The target was a DUF488 family protein from Eubacterium.

Target sequence: MMIETKRIYEPKNIMDGYRVLVDSYWPRGFTHSSANVDIWKKELAPSKELIRRFHSGKDSYESFKSQYLEELKNNQAVKTFLSDLKKRLKEENVTLIYSANNKEQNQAVILADYLNTILFQKNKAPRAA

Starting binder sequence: NNTPGELEIYRIMMRIMREAAGKGSPEELQSRALEAVAKIRSRFSRADAESALRQMAESLGKKDPALRKKMEDKVDAFLAQ

Structure prediction before any mutation:
């Protein structure tokens, strides 16, 4: 079973399972109740400087992806999260939630690919998203 | 937000998927879920069963509109019984 991504504005589906918000900033207009996420893991999100450069257009997606992957490799919270994921994926699906408009080029896609590569090992090198 | 009945059906669906160990088509997994729910149908409201089963069809058929249509038709047939 692979880790999926879903935009926060899409309807919640029971098959989403454990819903983990990975935005750097809390999405405007949502309460914890209305966001329908089980947890916000901002410590896994891109640094605020990095996400601001990407959203302002100063960094290309490929530059953003390269820098975010470096942040993830050096992030101890990712190792802790991986341990939690190994247990949770035995019981339920896991879905990374994000607010960005672009469903194909965002931090949640990068993080999901990174985690899936580690958890399910050697299927392939991570692809550029 | 999901009701307790919807969540119980979800747990049945997840058990079926775990027992399949990544085998089985979406159609086969759906058929097993429908069979399991049918055996305990009196324990769930019709609304909860419909909601959970349609959400399963939407999720399993997300990338294949023709498959999703077939799966939703099976839900319709199940609920019409």
């Amino acid at each position: 079973m692979m880790i999926e991504t879903k935009r926060i504005y899409e309807p919640k589906n029971i098959m989403d399972g454990y819903r983990v918000l990975v935005d750097s900033y809390w999405p405007r207009g949502f309460t914890h109740s209305s966001a329908n996420v089980d947890i916000w893991k901002k410590e896994l999100a891109p640094s605020k400087e990095l996400i601001r450069r990407f959203h302002s257009g100063k960094d290309s997606y490929e530059s953003f992806k390269s820098q975010y992957l470096e942040e993830l490799k050096n992030n101890q919270a990712v190792k802790t999260f991986l341990s939690d994921l190994k247990k949770r994926l035995k019981e339920e699906n896991v879905t990374l939630i994000y607010s960005a408009n672009n469903k194909e080029q965002n931090q949640a896609v990068i993080l999901a690919d990174y985690l899936n590569t580690i958890l399910f090992q050697k299927n392939k090198a991570p692809r550029a998203a | 937000n999901n009701t307790p009945g919807e969540l119980e059906i979800y747990r049945i669906m997840m058990r079926i998927m775990r027992e399949a160990a990544g085998k089985g088509s979406p159609e086969e997994l759906q058929s097993r879920a429908l069979e399991a729910v049918a055996k305990i149908r009196s324990r769930f409201s019709r609304a909860d069963a419909e909601s959970a089963l349609r959400q399963m069809a939407e999720s399993l058929g997300k990338k294949d509109p023709a498959l999703r249509k077939k799966m939703e038709d099976k839900v319709d047939a199940f609920l019409a019984q």

All structures and binding outcomes described here were computed, not measured.

## Step 1: Met14

Glutamine in place of the binder's Met14, in helix 1, left predicted binding about the same. Methionine had rested against the target's Met1, Glu92 and Asn93. Glutamine lost Met1 but hydrogen-bonded to Asn93, perhaps an even trade. The starting design remained the reference.

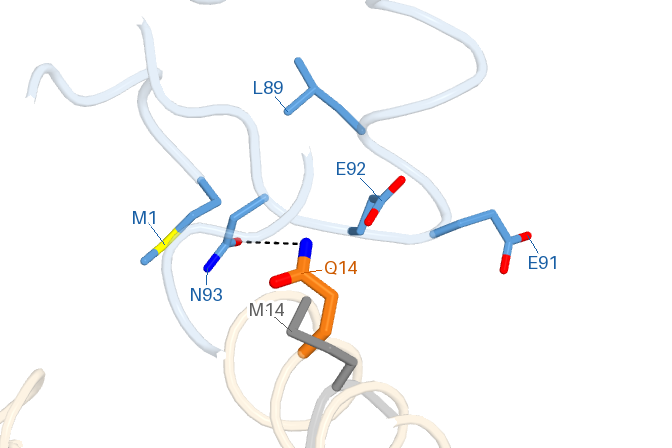
Gln14 near the target's Met1, Glu92 and Asn93, with the old side chain gray, the new one orange and target residues blue. Dashes in these pictures mark polar contacts in a single prediction; only those that persist from model to model count as bonds in the text.

## Step 2: Ala52

Leucine in place of Ala52, in binder helix 3, was predicted to weaken binding sharply. Alanine had only grazed the target's Ile14, and the variant could not be placed reliably, possibly because there was no room for leucine.

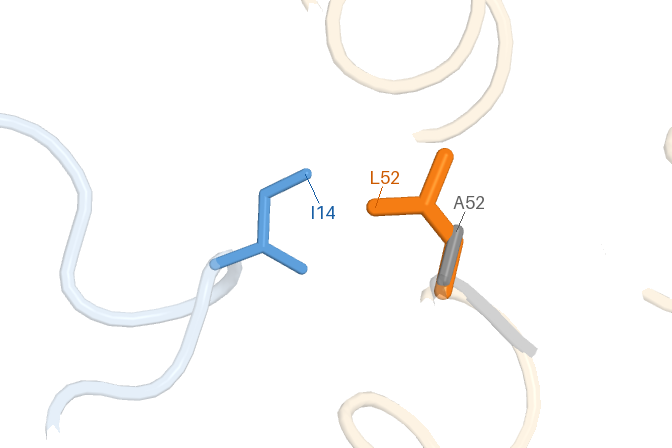
Leu52 overlaid on the reference pose, beside the target's Ile14.

## Step 3: Asn2

Tyrosine in place of Asn2, in the binder's N-terminal loop, gave a far better predicted binder. Asparagine had touched only the target's Ile14. Tyrosine lay against both Lys12 and Ile14 and hydrogen-bonded to the Ile14 backbone, so it probably helped by combining a broad ring with a polar tip. This design became the reference.

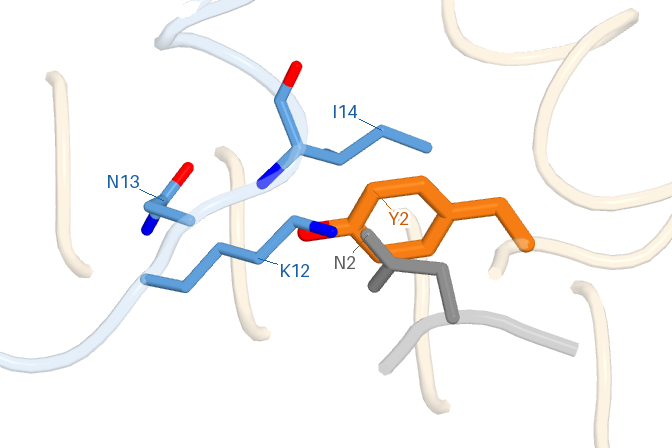
Tyr2 beside the target's Lys12, Asn13 and Ile14.

## Step 4: Tyr2 and Glu6

Phenylalanine in place of the binder's Tyr2, with aspartate in place of Glu6 in helix 1, was predicted to destabilize the complex greatly. No dependable pose emerged. Phenylalanine lacks the hydroxyl for bonding to the target's Ile14 backbone, while aspartate favors helices less than glutamate, so either could have been responsible.

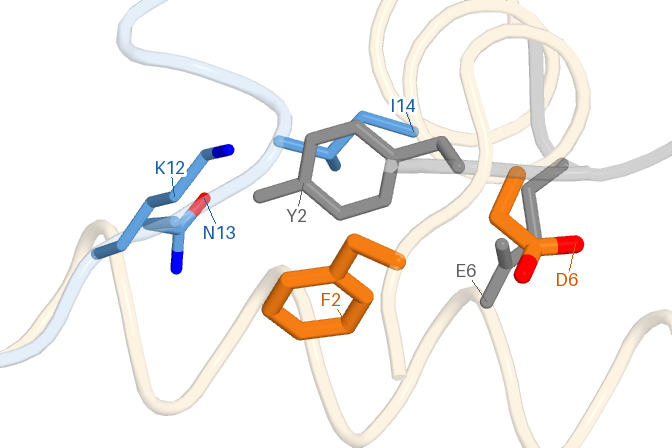
Phe2 and Asp6 overlaid on the reference pose, near the target's Lys12, Asn13 and Ile14.

## Step 5: Leu29

With arginine in place of Leu29, in helix 2, the design was a much poorer predicted binder. Leucine had made no lasting target contact, and the variant's placement was uncertain. Contacts did not explain this, though a charge may have disturbed the binder's own fold.

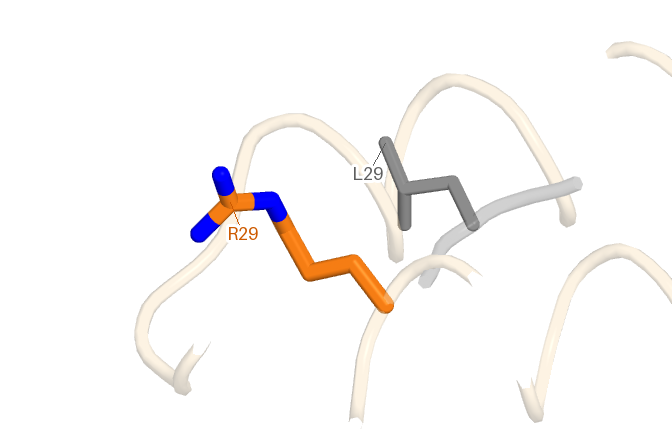
Arg29 overlaid on the reference pose, with no target residue nearby.

## Step 6: Met14 and Glu58

Asparagine in place of the binder's Met14 and arginine in place of Glu58, in helix 3, were together predicted to weaken binding severely. In the reference, methionine reached the target's Met15, Glu92 and Asn93, while glutamate brushed Asn13. The variant had no convincing pose, and the shortened side chain could not be separated from the charge reversal.

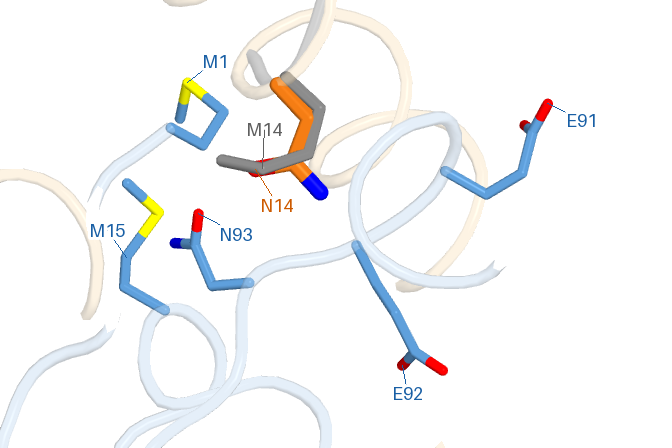
Asn14 overlaid on the reference pose, among the target's Met15, Glu92 and Asn93.

## Step 7: Pro26

Leucine in place of Pro26, in binder helix 2, made little difference to predicted binding. Neither residue engaged the target steadily, and contacts elsewhere were both gained and lost. The change was not kept.

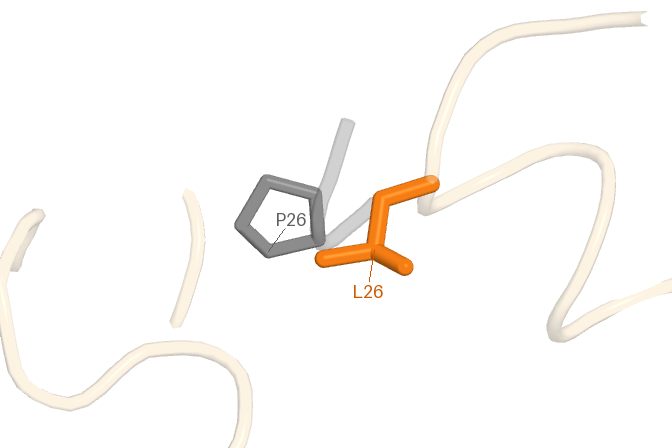
Leu26, with no target residue nearby.

## Step 8: Gln55

Leucine in place of Gln55, in binder helix 3, was predicted to destabilize the complex markedly. Glutamine had lain against the target's Ile14, bonding to that residue's backbone through its side chain and to Asn13 through its own backbone. Leucine has no polar group, which may be why no reliable pose was found.

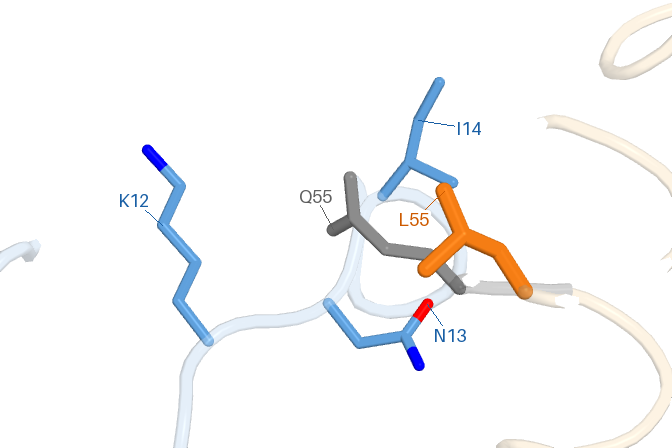
Leu55 with the target's Lys12, Asn13 and Ile14.

## Step 9: Glu6 and Ala52

Phenylalanine in place of the binder's Glu6, plus valine in place of Ala52, made a far poorer predicted binder. Phenylalanine settled against the target's Ile14, while valine had no persistent contact. Meanwhile, binder Tyr2 lost the target's Lys12 and its bond to Ile14, and binder Tyr10 lost its bond to the target's Asn93 backbone. The added bulk may have displaced both tyrosines.

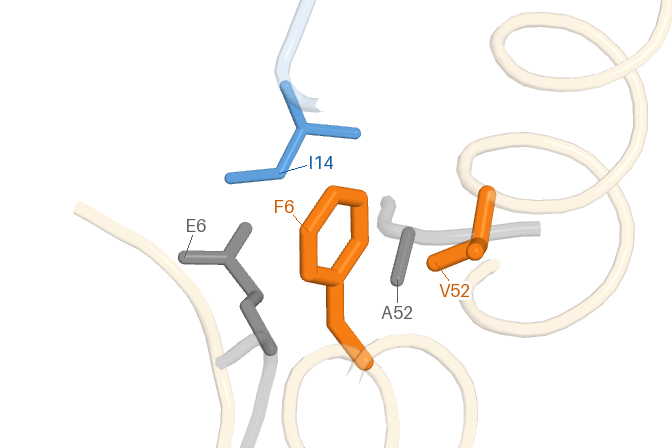
Phe6 and Val52 near the target's Ile14.

## Step 10: Tyr2 and Ala52

Predicted binding weakened greatly with histidine in place of the binder's Tyr2 and glutamine in place of Ala52. The pose became uncertain. Histidine may have been too short to reproduce tyrosine's hold on the target's Lys12 and Ile14, or glutamine too large for alanine's space.

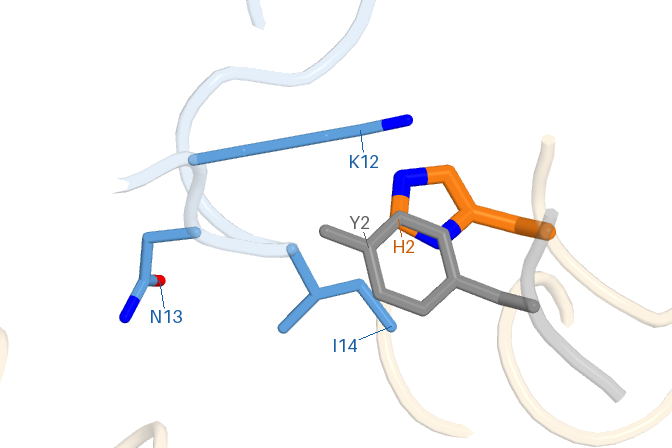
His2 near the target's Lys12, Asn13 and Ile14.

## Step 11: Gln55

Histidine in place of the binder's Gln55 was predicted to weaken binding. It preserved the hydrogen bonds to the target's Asn13 and Ile14, which may explain why it cost less than leucine. Binder Met14 lost touch with the target's Met15, but the contacts gave no clear reason for the decline.

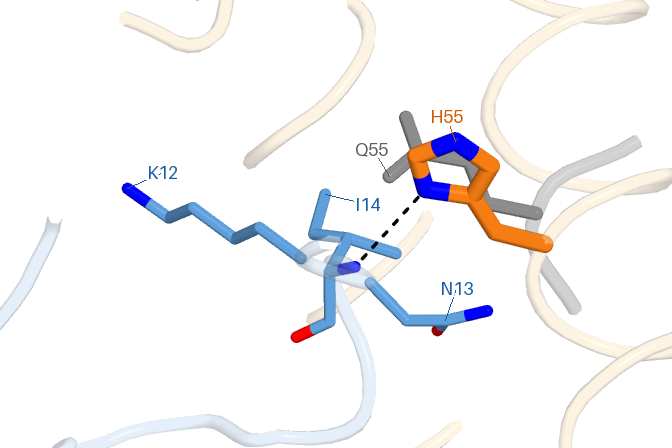
His55 beside the target's Lys12, Asn13 and Ile14.

## Step 12: Tyr2

Valine in place of the binder's Tyr2 yielded a much poorer predicted binder. It still touched the target's Ile14 but lost Lys12 and the backbone hydrogen bond. As with the original asparagine, contact with Ile14 alone seemed insufficient.

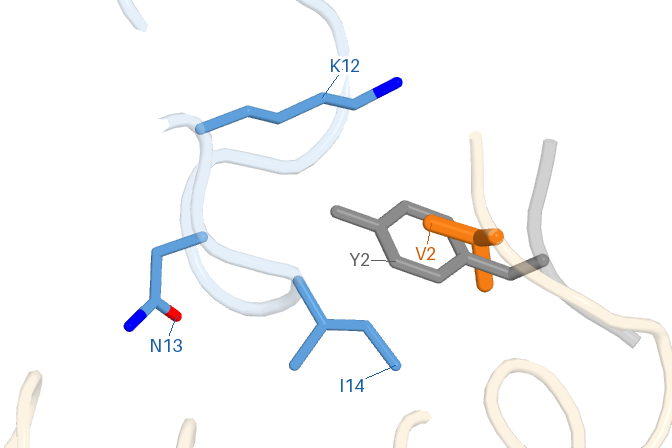
Val2 near the target's Lys12, Asn13 and Ile14.

## Step 13: Tyr10

Aspartate in place of Tyr10, in binder helix 1, was predicted to destabilize the complex severely. Tyrosine had spanned the target's Ile14, Met15 and Glu92 and hydrogen-bonded to the Asn93 backbone. The variant had no trustworthy pose, plausibly because a short acid could not cover that nonpolar surface and would repel Glu92.

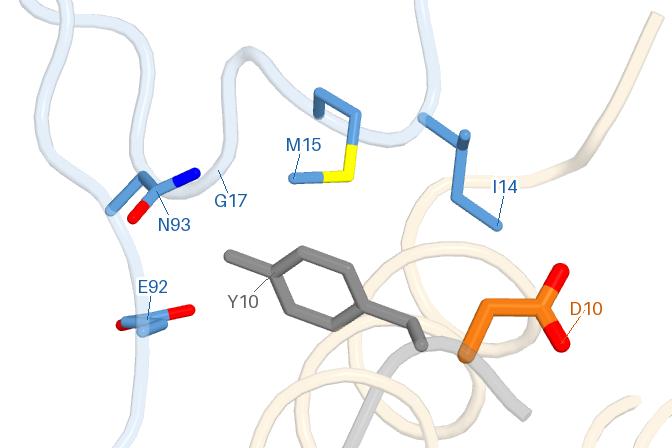
Asp10 with the target's Ile14, Met15, Glu92 and Asn93.

## Step 14: Glu6

Phenylalanine in place of the binder's Glu6, this time alone, was predicted to weaken binding sharply. Glutamate had just skimmed the target's Ile14, and the variant could not be positioned with confidence. The ring was thus enough to cause a large loss without Val52, perhaps by crowding the binder's tyrosines.

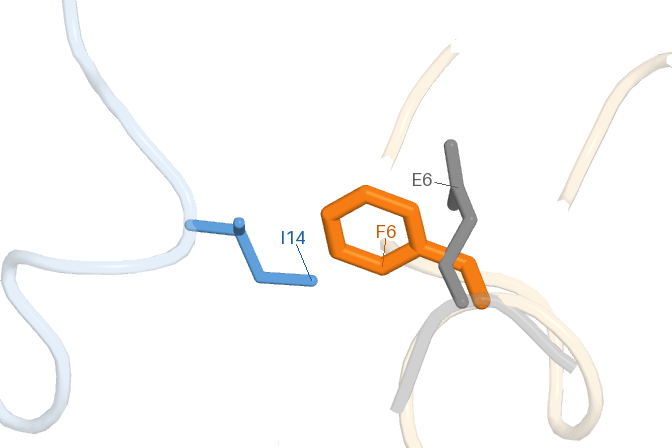
Phe6 overlaid on the reference pose, beside the target's Ile14.

## Step 15: Glu6 and Val75

Methionine in place of the binder's Glu6, with isoleucine in place of Val75 in helix 4, left predicted binding essentially unchanged. Like glutamate, methionine only grazed the target's Ile14, and position 75 stayed out of steady contact. A long, flexible side chain seemed acceptable at position 6 even without a charge. Neither change was kept.

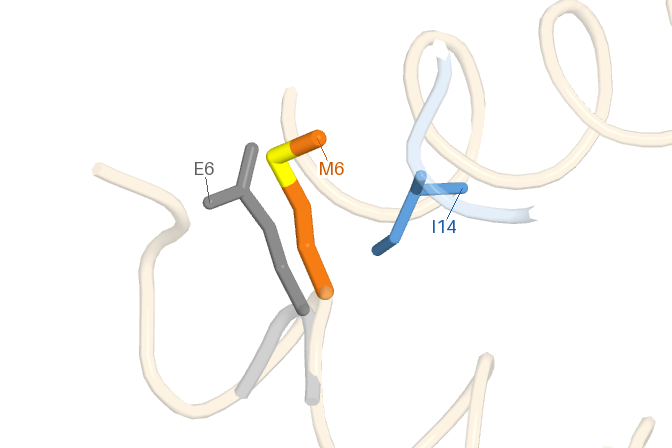
Met6 near the target's Ile14.

## Step 16: Met17 and Arg18

Glutamine in place of Met17 and histidine in place of Arg18, both in binder helix 1, were predicted to strengthen binding. Glutamine rested against the target's Met1, which methionine had only brushed. Arginine had touched Met1 and bonded to the target's Lys90 backbone, whereas histidine simply leaned on Lys90. Binder Met14 also gained the target's Glu91. This step could not apportion the credit, and both changes entered the new reference.

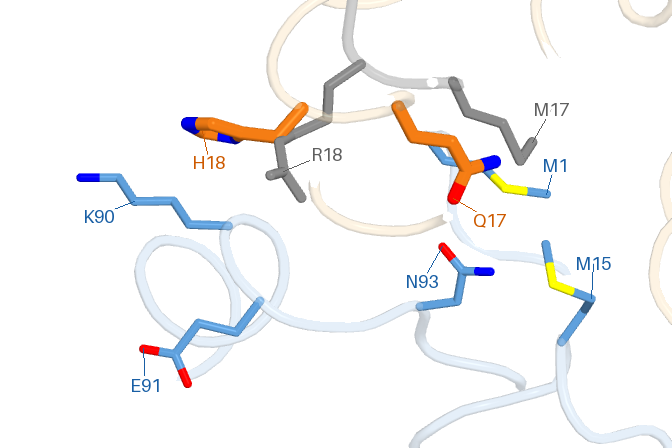
Gln17 and His18 near the target's Met1, Lys90 and Glu91.

## Step 17: His18

Restoring arginine in place of the binder's His18 had little effect on predicted binding. Arginine kept contact with the target's Lys90 and recovered the backbone bond, while binder Met14 lost the target's Glu91. This suggested that Gln17 had supplied most of the preceding gain. The reference retained histidine.

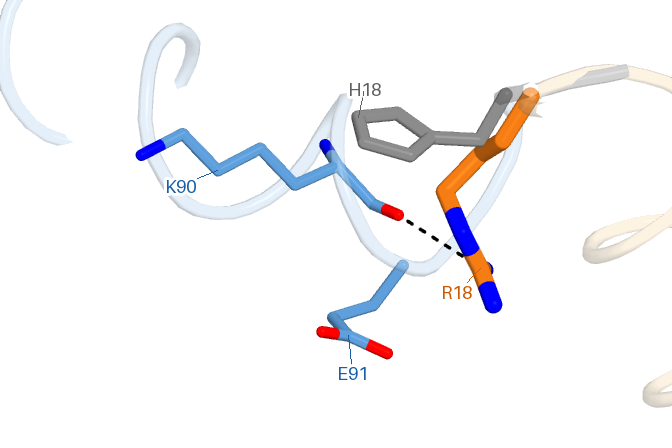
Arg18 beside the target's Lys90 and Glu91.

## Step 18: Tyr2 and Lys62

Histidine in place of the binder's Tyr2, combined with glycine in place of the loop residue Lys62, produced a far poorer predicted binder. Histidine touched the target's Ile14 but lost Lys12 and the hydrogen bond, and glycine gave up lysine's salt bridge to the target's Glu4. Either loss could have mattered.

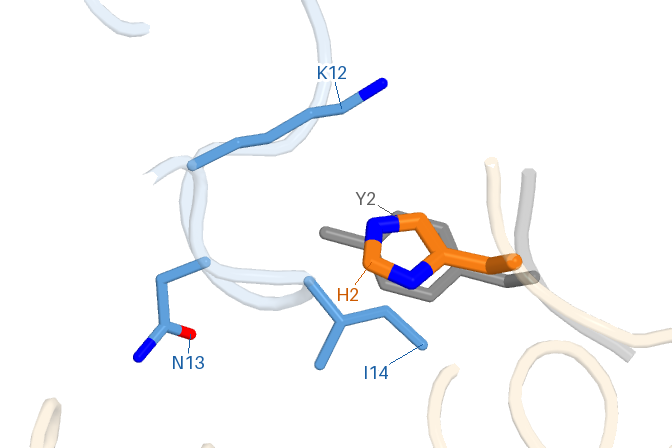
His2 beside the target's Lys12, Asn13 and Ile14.

## Step 19: Arg54

Glutamate in place of Arg54, in binder helix 3, was predicted to destabilize the complex. Neither side chain held a steady target contact, so the interface offered no direct explanation for the cost of reversing this charge.

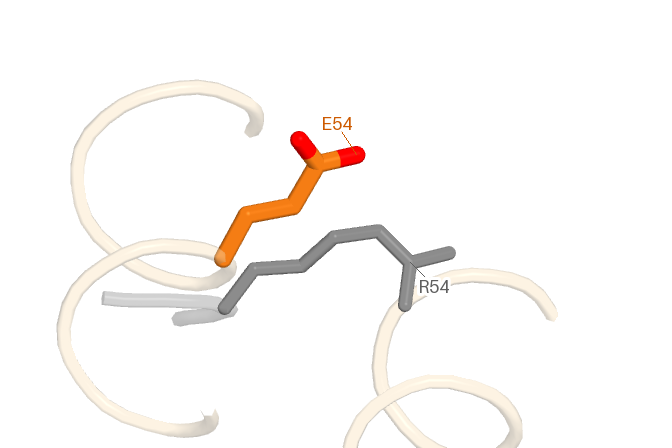
Glu54, with no target residue nearby.

## What the target wants

The best design came from step 16 and carried Tyr2, Gln17 and His18. It was a far better predicted binder than the start, with a confidently modelled interface.

Final binder sequence: NYTPGELEIYRIMMRIQHEAAGKGSPEELQSRALEAVAKIRSRFSRADAESALRQMAESLGKKDPALRKKMEDKVDAFLAQ

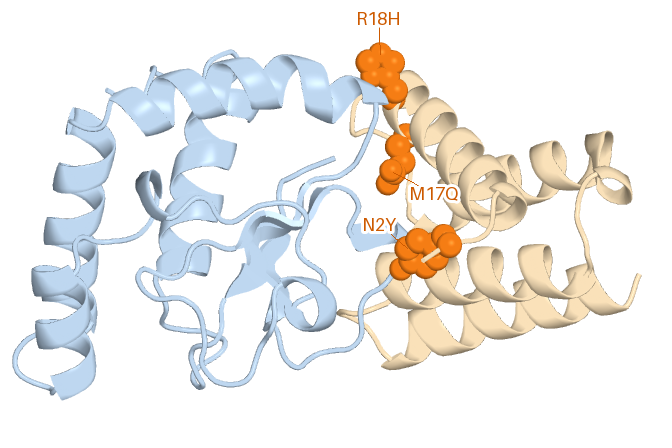
The final complex, with the target pale blue, the binder pale orange and side chains that differ from the start as orange spheres.

The predictions favored covering the target's exposed Ile14 and Met15 while hydrogen-bonding to nearby loop backbone. That meant tyrosines at binder positions 2 and 10, offering a ring and a hydroxyl, and glutamine at 55, offering a flexible amide. Binder Met13, Met14, Met56 and Ser59 surrounded the target's Met15, and binder Lys62 paired with the target's Glu4, although their individual worth was not established. Glutamine appeared preferable at binder position 17, against the target's Met1, while histidine or arginine served at 18, against its Lys90.

The predictions argued against shrinking either tyrosine, putting leucine or histidine at 55, or adding bulk near the target's Ile14, as with phenylalanine at 6 or leucine at 52. They also favored keeping the binder's Leu29 and Arg54, even though neither held a steady contact with the target.